Biochemist: The target is an LTXXQ motif family protein from Dyadobacter: MRFFAIAIFAFFVGMHQAQAQNFKAELKKLDSEIKAAYKNKKLTELEYSKLQREQDVILAAIEKAQADDIVTPDEKNKIHSKIVRSKKRLAKYKTNREVY

The starting antibody Fv, numbered sequentially along each chain: VH: QVQLLQSGAELVRPGASVTLSCKASGYTSRSNWIHWVKQTPVRGLDWIGAFFLNGDGSASNQKVKGRAILTADKSSSTAYMELRSLTSEDSAVYYCTREYYLDLPWVWGTGTTVTVSS VL: DVLMTQTPLSLPVSLGGQASISCRSSQSIEDDDGEYILEWYLQKPGQSPKLLIYKASNRASGVPDRFSGSGSGTDFTLKISRVETEDLGVYYCFQYDHFPYTFGGGTKLEIK

Structural biologist: The structures and binding effects, however plausible, are computed rather than measured.

Biochemist: I can only afford variants that improve binding. Does heavy-chain p.Tyr27His with light-chain p.Asp32Met qualify?

Structural biologist: It doesn't; predicted binding goes down, with no reliable pose. Heavy-chain Tyr27 has no steady contact, but light-chain Asp32, in CDR-L1, salt-bridges target Arg89 and Lys92, which methionine cannot do.

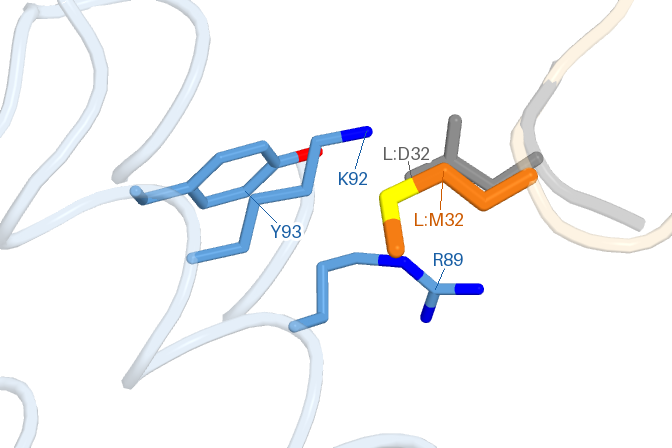
Light-chain p.Asp32Met beside target Arg89, Lys92 and Tyr93, with the old side chain gray, the new orange and the target blue. Dashes in these pictures mark polar contacts in a single prediction; the text counts only contacts that most of the models share.

Biochemist: Is heavy-chain p.Phe52Gly with light-chain p.Asp97Gln beneficial?

Structural biologist: No, it is predicted to be detrimental, and the pose is uncertain. Glycine removes a CDR-H2 ring resting on target Tyr48 and Gln52; glutamine removes a CDR-L3 charge paired with target Lys50. Either could matter.

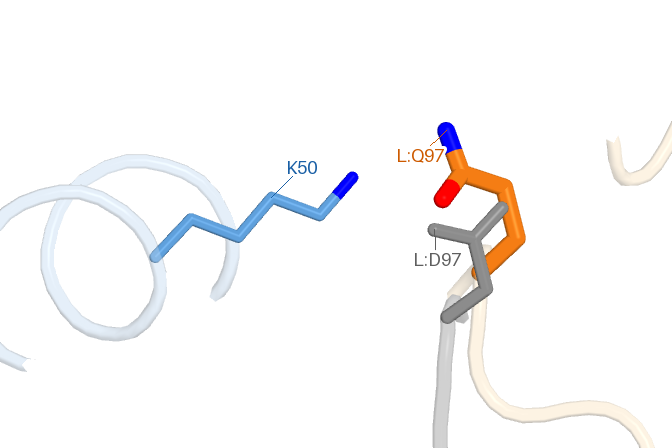
Light-chain p.Asp97Gln beside target Lys50.

Biochemist: Do heavy-chain p.Tyr27Leu and p.Arg30Lys impair binding?

Structural biologist: Yes, modelled binding is impaired, with no dependable placement. Arg30, in CDR-H1, bridges target Asp31 and touches target Leu59. Lysine keeps the charge but may fit less well, or Tyr27 may support the loop.

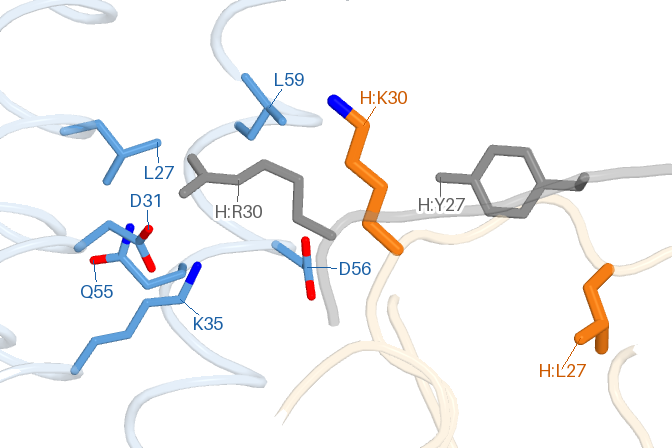
Heavy-chain p.Arg30Lys and p.Tyr27Leu near target Asp31, Asp56 and Leu59.

Biochemist: Does the variant with heavy-chain p.Asn32Arg and p.Gly55Val lose affinity?

Structural biologist: No, it gains predicted affinity and becomes the baseline. Neither original residue has a steady contact. Arg32 bridges target Asp31 and Asp56 and hydrogen-bonds to target Gln52, despite nearby target Lys35. Val55 nestles against target Lys35, Tyr38, Lys39 and Tyr48. Heavy-chain Arg30 now pairs with target Glu63, while heavy-chain Asp56 loses a backbone hydrogen bond to target Tyr48.

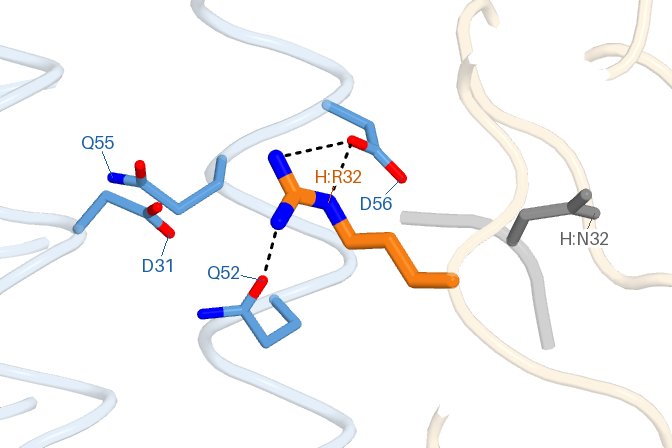
Heavy-chain p.Asn32Arg beside target Asp31, Gln52 and Asp56.

Biochemist: How do heavy-chain p.Glu99Asp and p.Tyr101Gly affect the favourability of binding?

Structural biologist: It is predicted to be about the same, so the baseline stays. In CDR-H3, the shorter acid still reaches target Arg53. Glycine gives up tyrosine's packing on target Asp56 and Ala60, suggesting that ring contributes little.

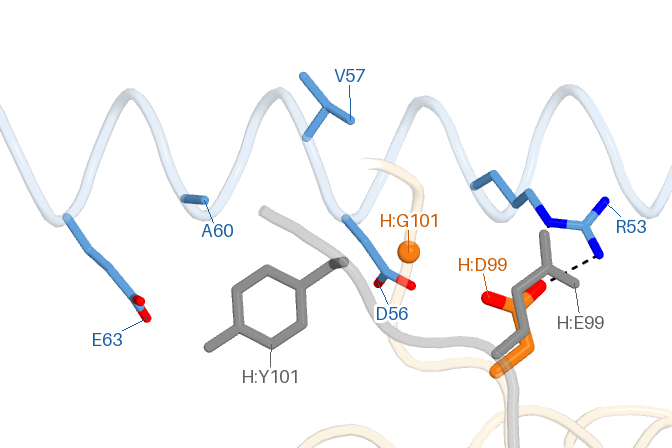
Heavy-chain p.Glu99Asp and p.Tyr101Gly near target Arg53, Asp56 and Ala60.

Biochemist: Does heavy-chain p.Arg32Tyr with light-chain p.Tyr96Leu earn a place in my budget?

Structural biologist: It doesn't; computed binding falls, and the pose is unresolved. Tyrosine cannot reproduce arginine's salt bridges to target Asp31 and Asp56, and leucine replaces a ring lying against target Arg53.

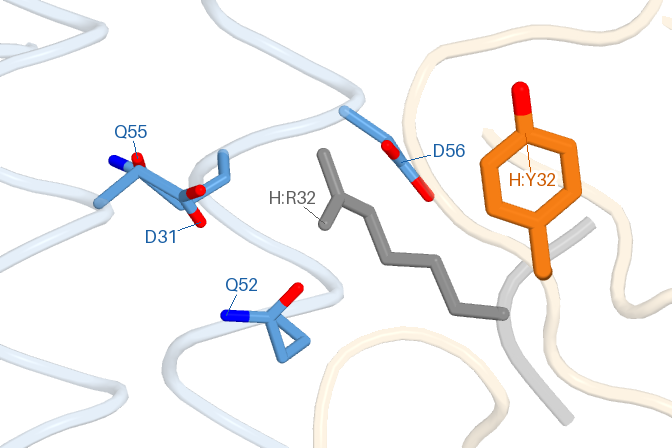
Heavy-chain p.Arg32Tyr beside target Asp31, Gln52 and Asp56.

Biochemist: Can heavy-chain p.Arg32Asn with p.Val55Ala be regarded as beneficial?

Structural biologist: No, the prediction is detrimental. Asparagine again makes no steady contact, and alanine keeps only target Tyr48 from valine's patch. Heavy-chain Arg30 also loses target Glu63. This supports the Arg32 and Val55 pair without separating their contributions.

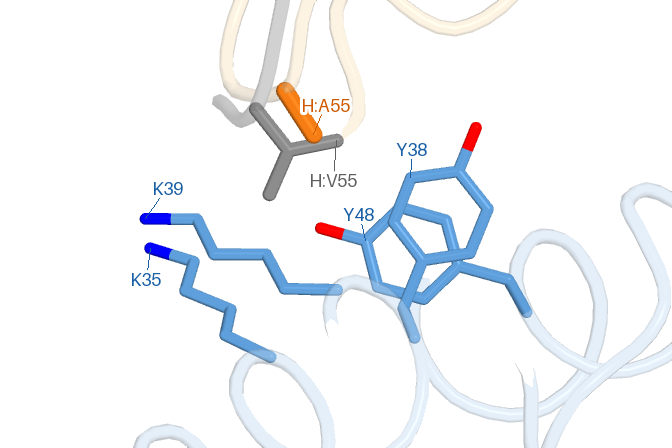
Heavy-chain p.Val55Ala beside target Lys35, Tyr38, Lys39 and Tyr48.

Biochemist: Is binding impaired by light-chain p.Phe99Ile and p.Tyr101Asp?

Structural biologist: Yes, severely in the prediction, with no trustworthy pose. In the baseline's CDR-L3, Phe99 covers target Glu45 and Leu46, and Tyr101 hydrogen-bonds to target Arg53. The smaller replacements may fall short of these partners.

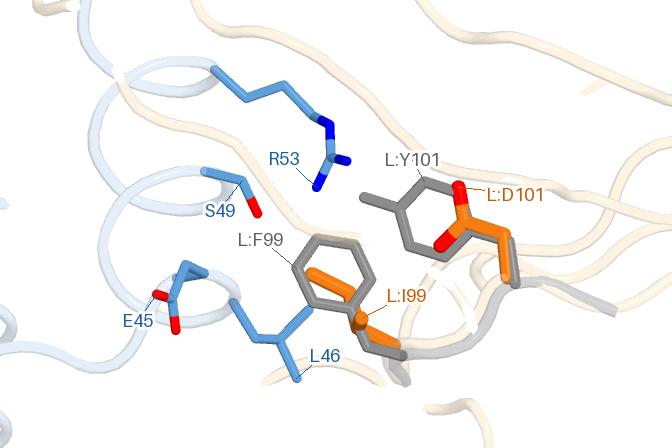
Light-chain p.Phe99Ile and p.Tyr101Asp, overlaid on the baseline's pose, near target Glu45, Leu46 and Arg53.

Biochemist: Is affinity lost with heavy-chain p.Gly57Glu and light-chain p.Asp33Glu?

Structural biologist: Yes, predicted affinity drops. Heavy-chain Glu57 packs against and hydrogen-bonds to target Tyr38, which glycine only grazes. But light-chain Glu33 bridges only target Arg85, whereas aspartate also holds target Arg89. That loss may outweigh the gain.

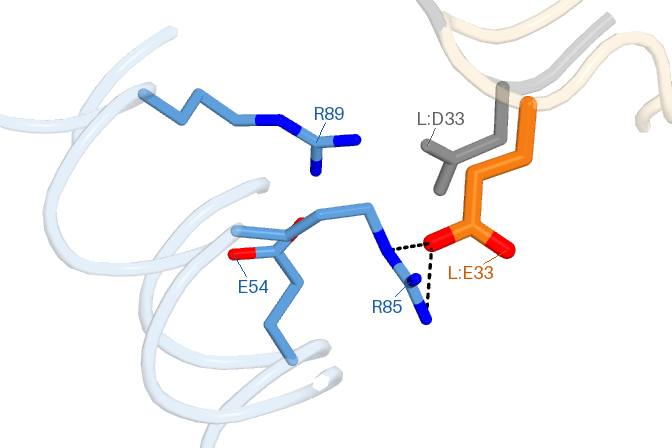
Light-chain p.Asp33Glu beside target Glu54, Arg85 and Arg89.

Biochemist: What happens to the favourability of binding with heavy-chain p.Trp33Asp and light-chain p.Asp97Trp?

Structural biologist: It is predicted to go down sharply, and no clear pose emerges. Aspartate puts a short, charged group where tryptophan contacts target Ser49, Gln52 and Arg53. The new light-chain tryptophan brings bulk and cannot salt-bridge target Lys50.

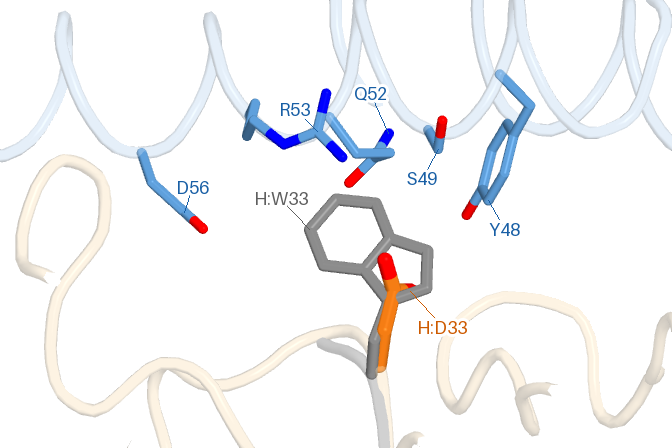
Heavy-chain p.Trp33Asp, overlaid on the baseline's pose, near target Ser49, Gln52 and Arg53.

Biochemist: Do heavy-chain p.Arg30Glu and p.Phe52Asp qualify as an improvement worth funding?

Structural biologist: They don't; expected binding goes down. The charge reversal removes the bridge to target Glu63, leaving Glu30 just brushing target Leu59. Asp52 hydrogen-bonds to target Tyr48 but lacks phenylalanine's packing on target Tyr38 and Glu45.

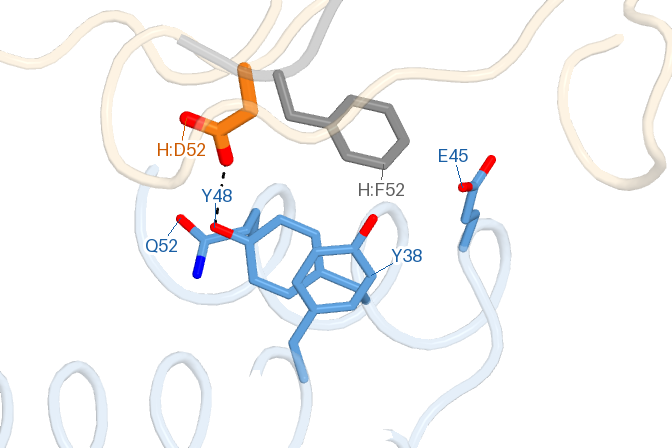
Heavy-chain p.Phe52Asp beside target Tyr38, Glu45 and Tyr48.

Biochemist: Is heavy-chain p.Asn54Asp with light-chain p.Asp97Glu beneficial for engaging the target?

Structural biologist: Yes, it is predicted to be beneficial, and both changes enter the baseline. Heavy-chain Asp54 adds a salt bridge to target Lys35, which asparagine merely touches, though it sits near target Asp31. Light-chain Glu97 preserves the salt bridge and backbone hydrogen bond to target Lys50. The added bridge is a plausible, untested explanation.

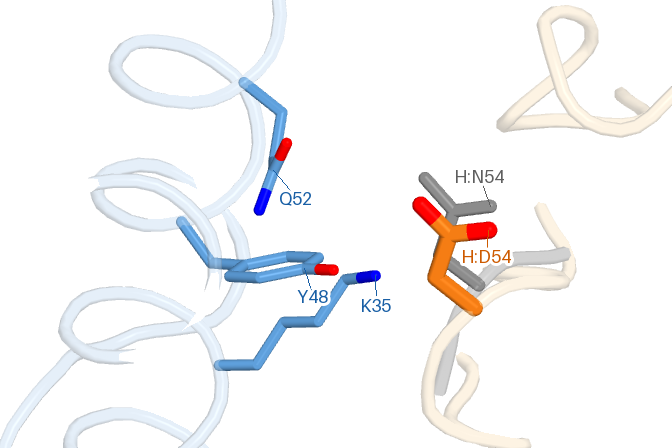
Heavy-chain p.Asn54Asp beside target Lys35, Tyr48 and Gln52.

Biochemist: Do light-chain p.Asp32Asn and p.Tyr96Val impair binding?

Structural biologist: No, modelled binding is about level, and the baseline stands. Asn32 trades a salt bridge to target Arg89 and a hydrogen bond to target Tyr93 for packing on that arginine. Val96 swaps packing on target Arg53 for a backbone hydrogen bond, which may compensate.

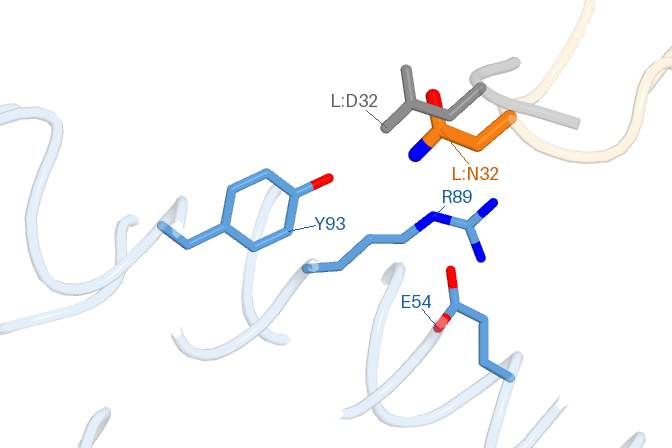
Light-chain p.Asp32Asn beside target Arg89 and Tyr93.

Biochemist: Does heavy-chain p.Phe52Ser with light-chain p.Asp32Ile lose affinity?

Structural biologist: Yes, computed affinity is lost. Serine only skims target Tyr48 and Gln52, whereas phenylalanine sits against target Glu45 and Tyr48. Isoleucine touches target Arg89 and Lys92 but offers them no opposite charge.

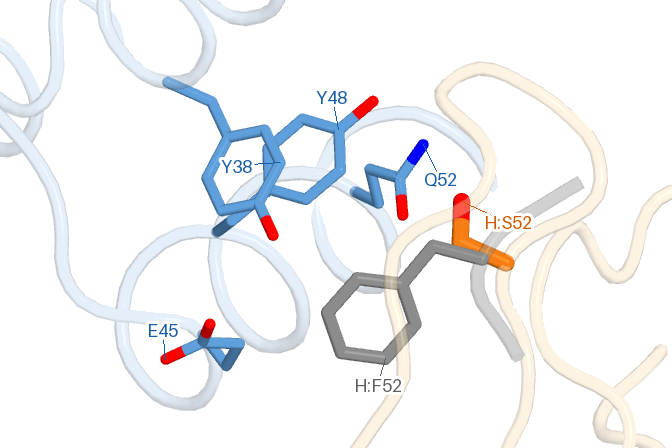
Heavy-chain p.Phe52Ser beside target Glu45, Tyr48 and Gln52.

Biochemist: How is the favourability of binding affected by heavy-chain p.Trp33Gln and light-chain p.Asp32Glu?

Structural biologist: It is predicted to go up greatly, making this the baseline. Where tryptophan only packs, Gln33 hydrogen-bonds to target Gln52 and to both the side chain and backbone of target Ser49. The longer Glu32 keeps aspartate's bonds to target Arg89 and Tyr93 and also bridges target Lys92. Heavy-chain Leu104 gains contact with target Val57. Both changes suit their polar surroundings, but neither can take sole credit.

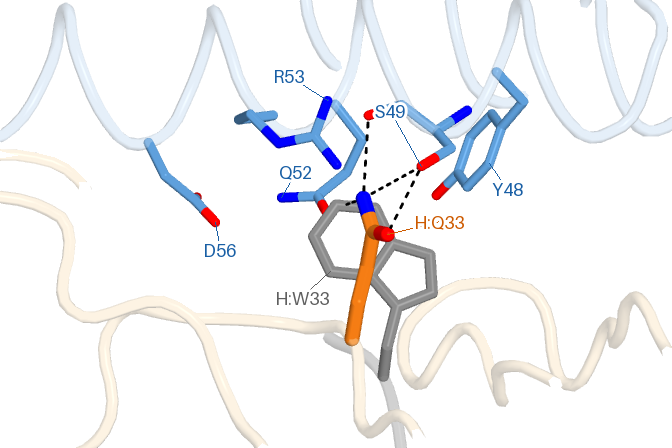
Heavy-chain p.Trp33Gln beside target Ser49, Gln52 and Arg53.

Biochemist: Which design is best overall?

Structural biologist: This one, predicted to bind far better than the start, with a confidently modelled interface. It carries heavy-chain p.Asn32Arg, p.Trp33Gln, p.Asn54Asp and p.Gly55Val, and light-chain p.Asp32Glu and p.Asp97Glu: VH: QVQLLQSGAELVRPGASVTLSCKASGYTSRSRQIHWVKQTPVRGLDWIGAFFLDVDGSASNQKVKGRAILTADKSSSTAYMELRSLTSEDSAVYYCTREYYLDLPWVWGTGTTVTVSS VL: DVLMTQTPLSLPVSLGGQASISCRSSQSIEDEDGEYILEWYLQKPGQSPKLLIYKASNRASGVPDRFSGSGSGTDFTLKISRVETEDLGVYYCFQYEHFPYTFGGGTKLEIK

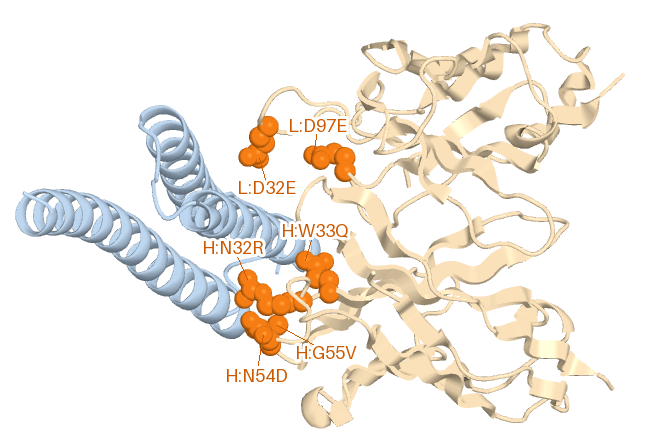
The final complex, with the target pale blue, the binder pale orange and side chains differing from the start as orange spheres.

Biochemist: What does this target want from a binder?

Structural biologist: The predictions favor matching the charges along its helices, though paired changes leave individual contributions uncertain. Heavy-chain arginines at 30 and 32 meet target Glu63, Asp31 and Asp56. Acids at heavy-chain 54 and 99 meet target Lys35 and Arg53. Light-chain Glu32, Asp33 and Glu97 serve target Arg85, Arg89, Lys92 and Lys50, and side-chain length appears to matter.

They also favor neutral, polar glutamine at heavy-chain 33 for target Ser49 and Gln52, valine at heavy-chain 55 against target Tyr38 and Tyr48, and rings at heavy-chain 52 and light-chain 99 and 101. The ring at heavy-chain 101 seems dispensable. Variants fare worse when they shrink heavy-chain Phe52, replace either of those heavy-chain arginines, lengthen light-chain Asp33, put a hydrophobic residue at light-chain 32 or remove the charge at light-chain 97.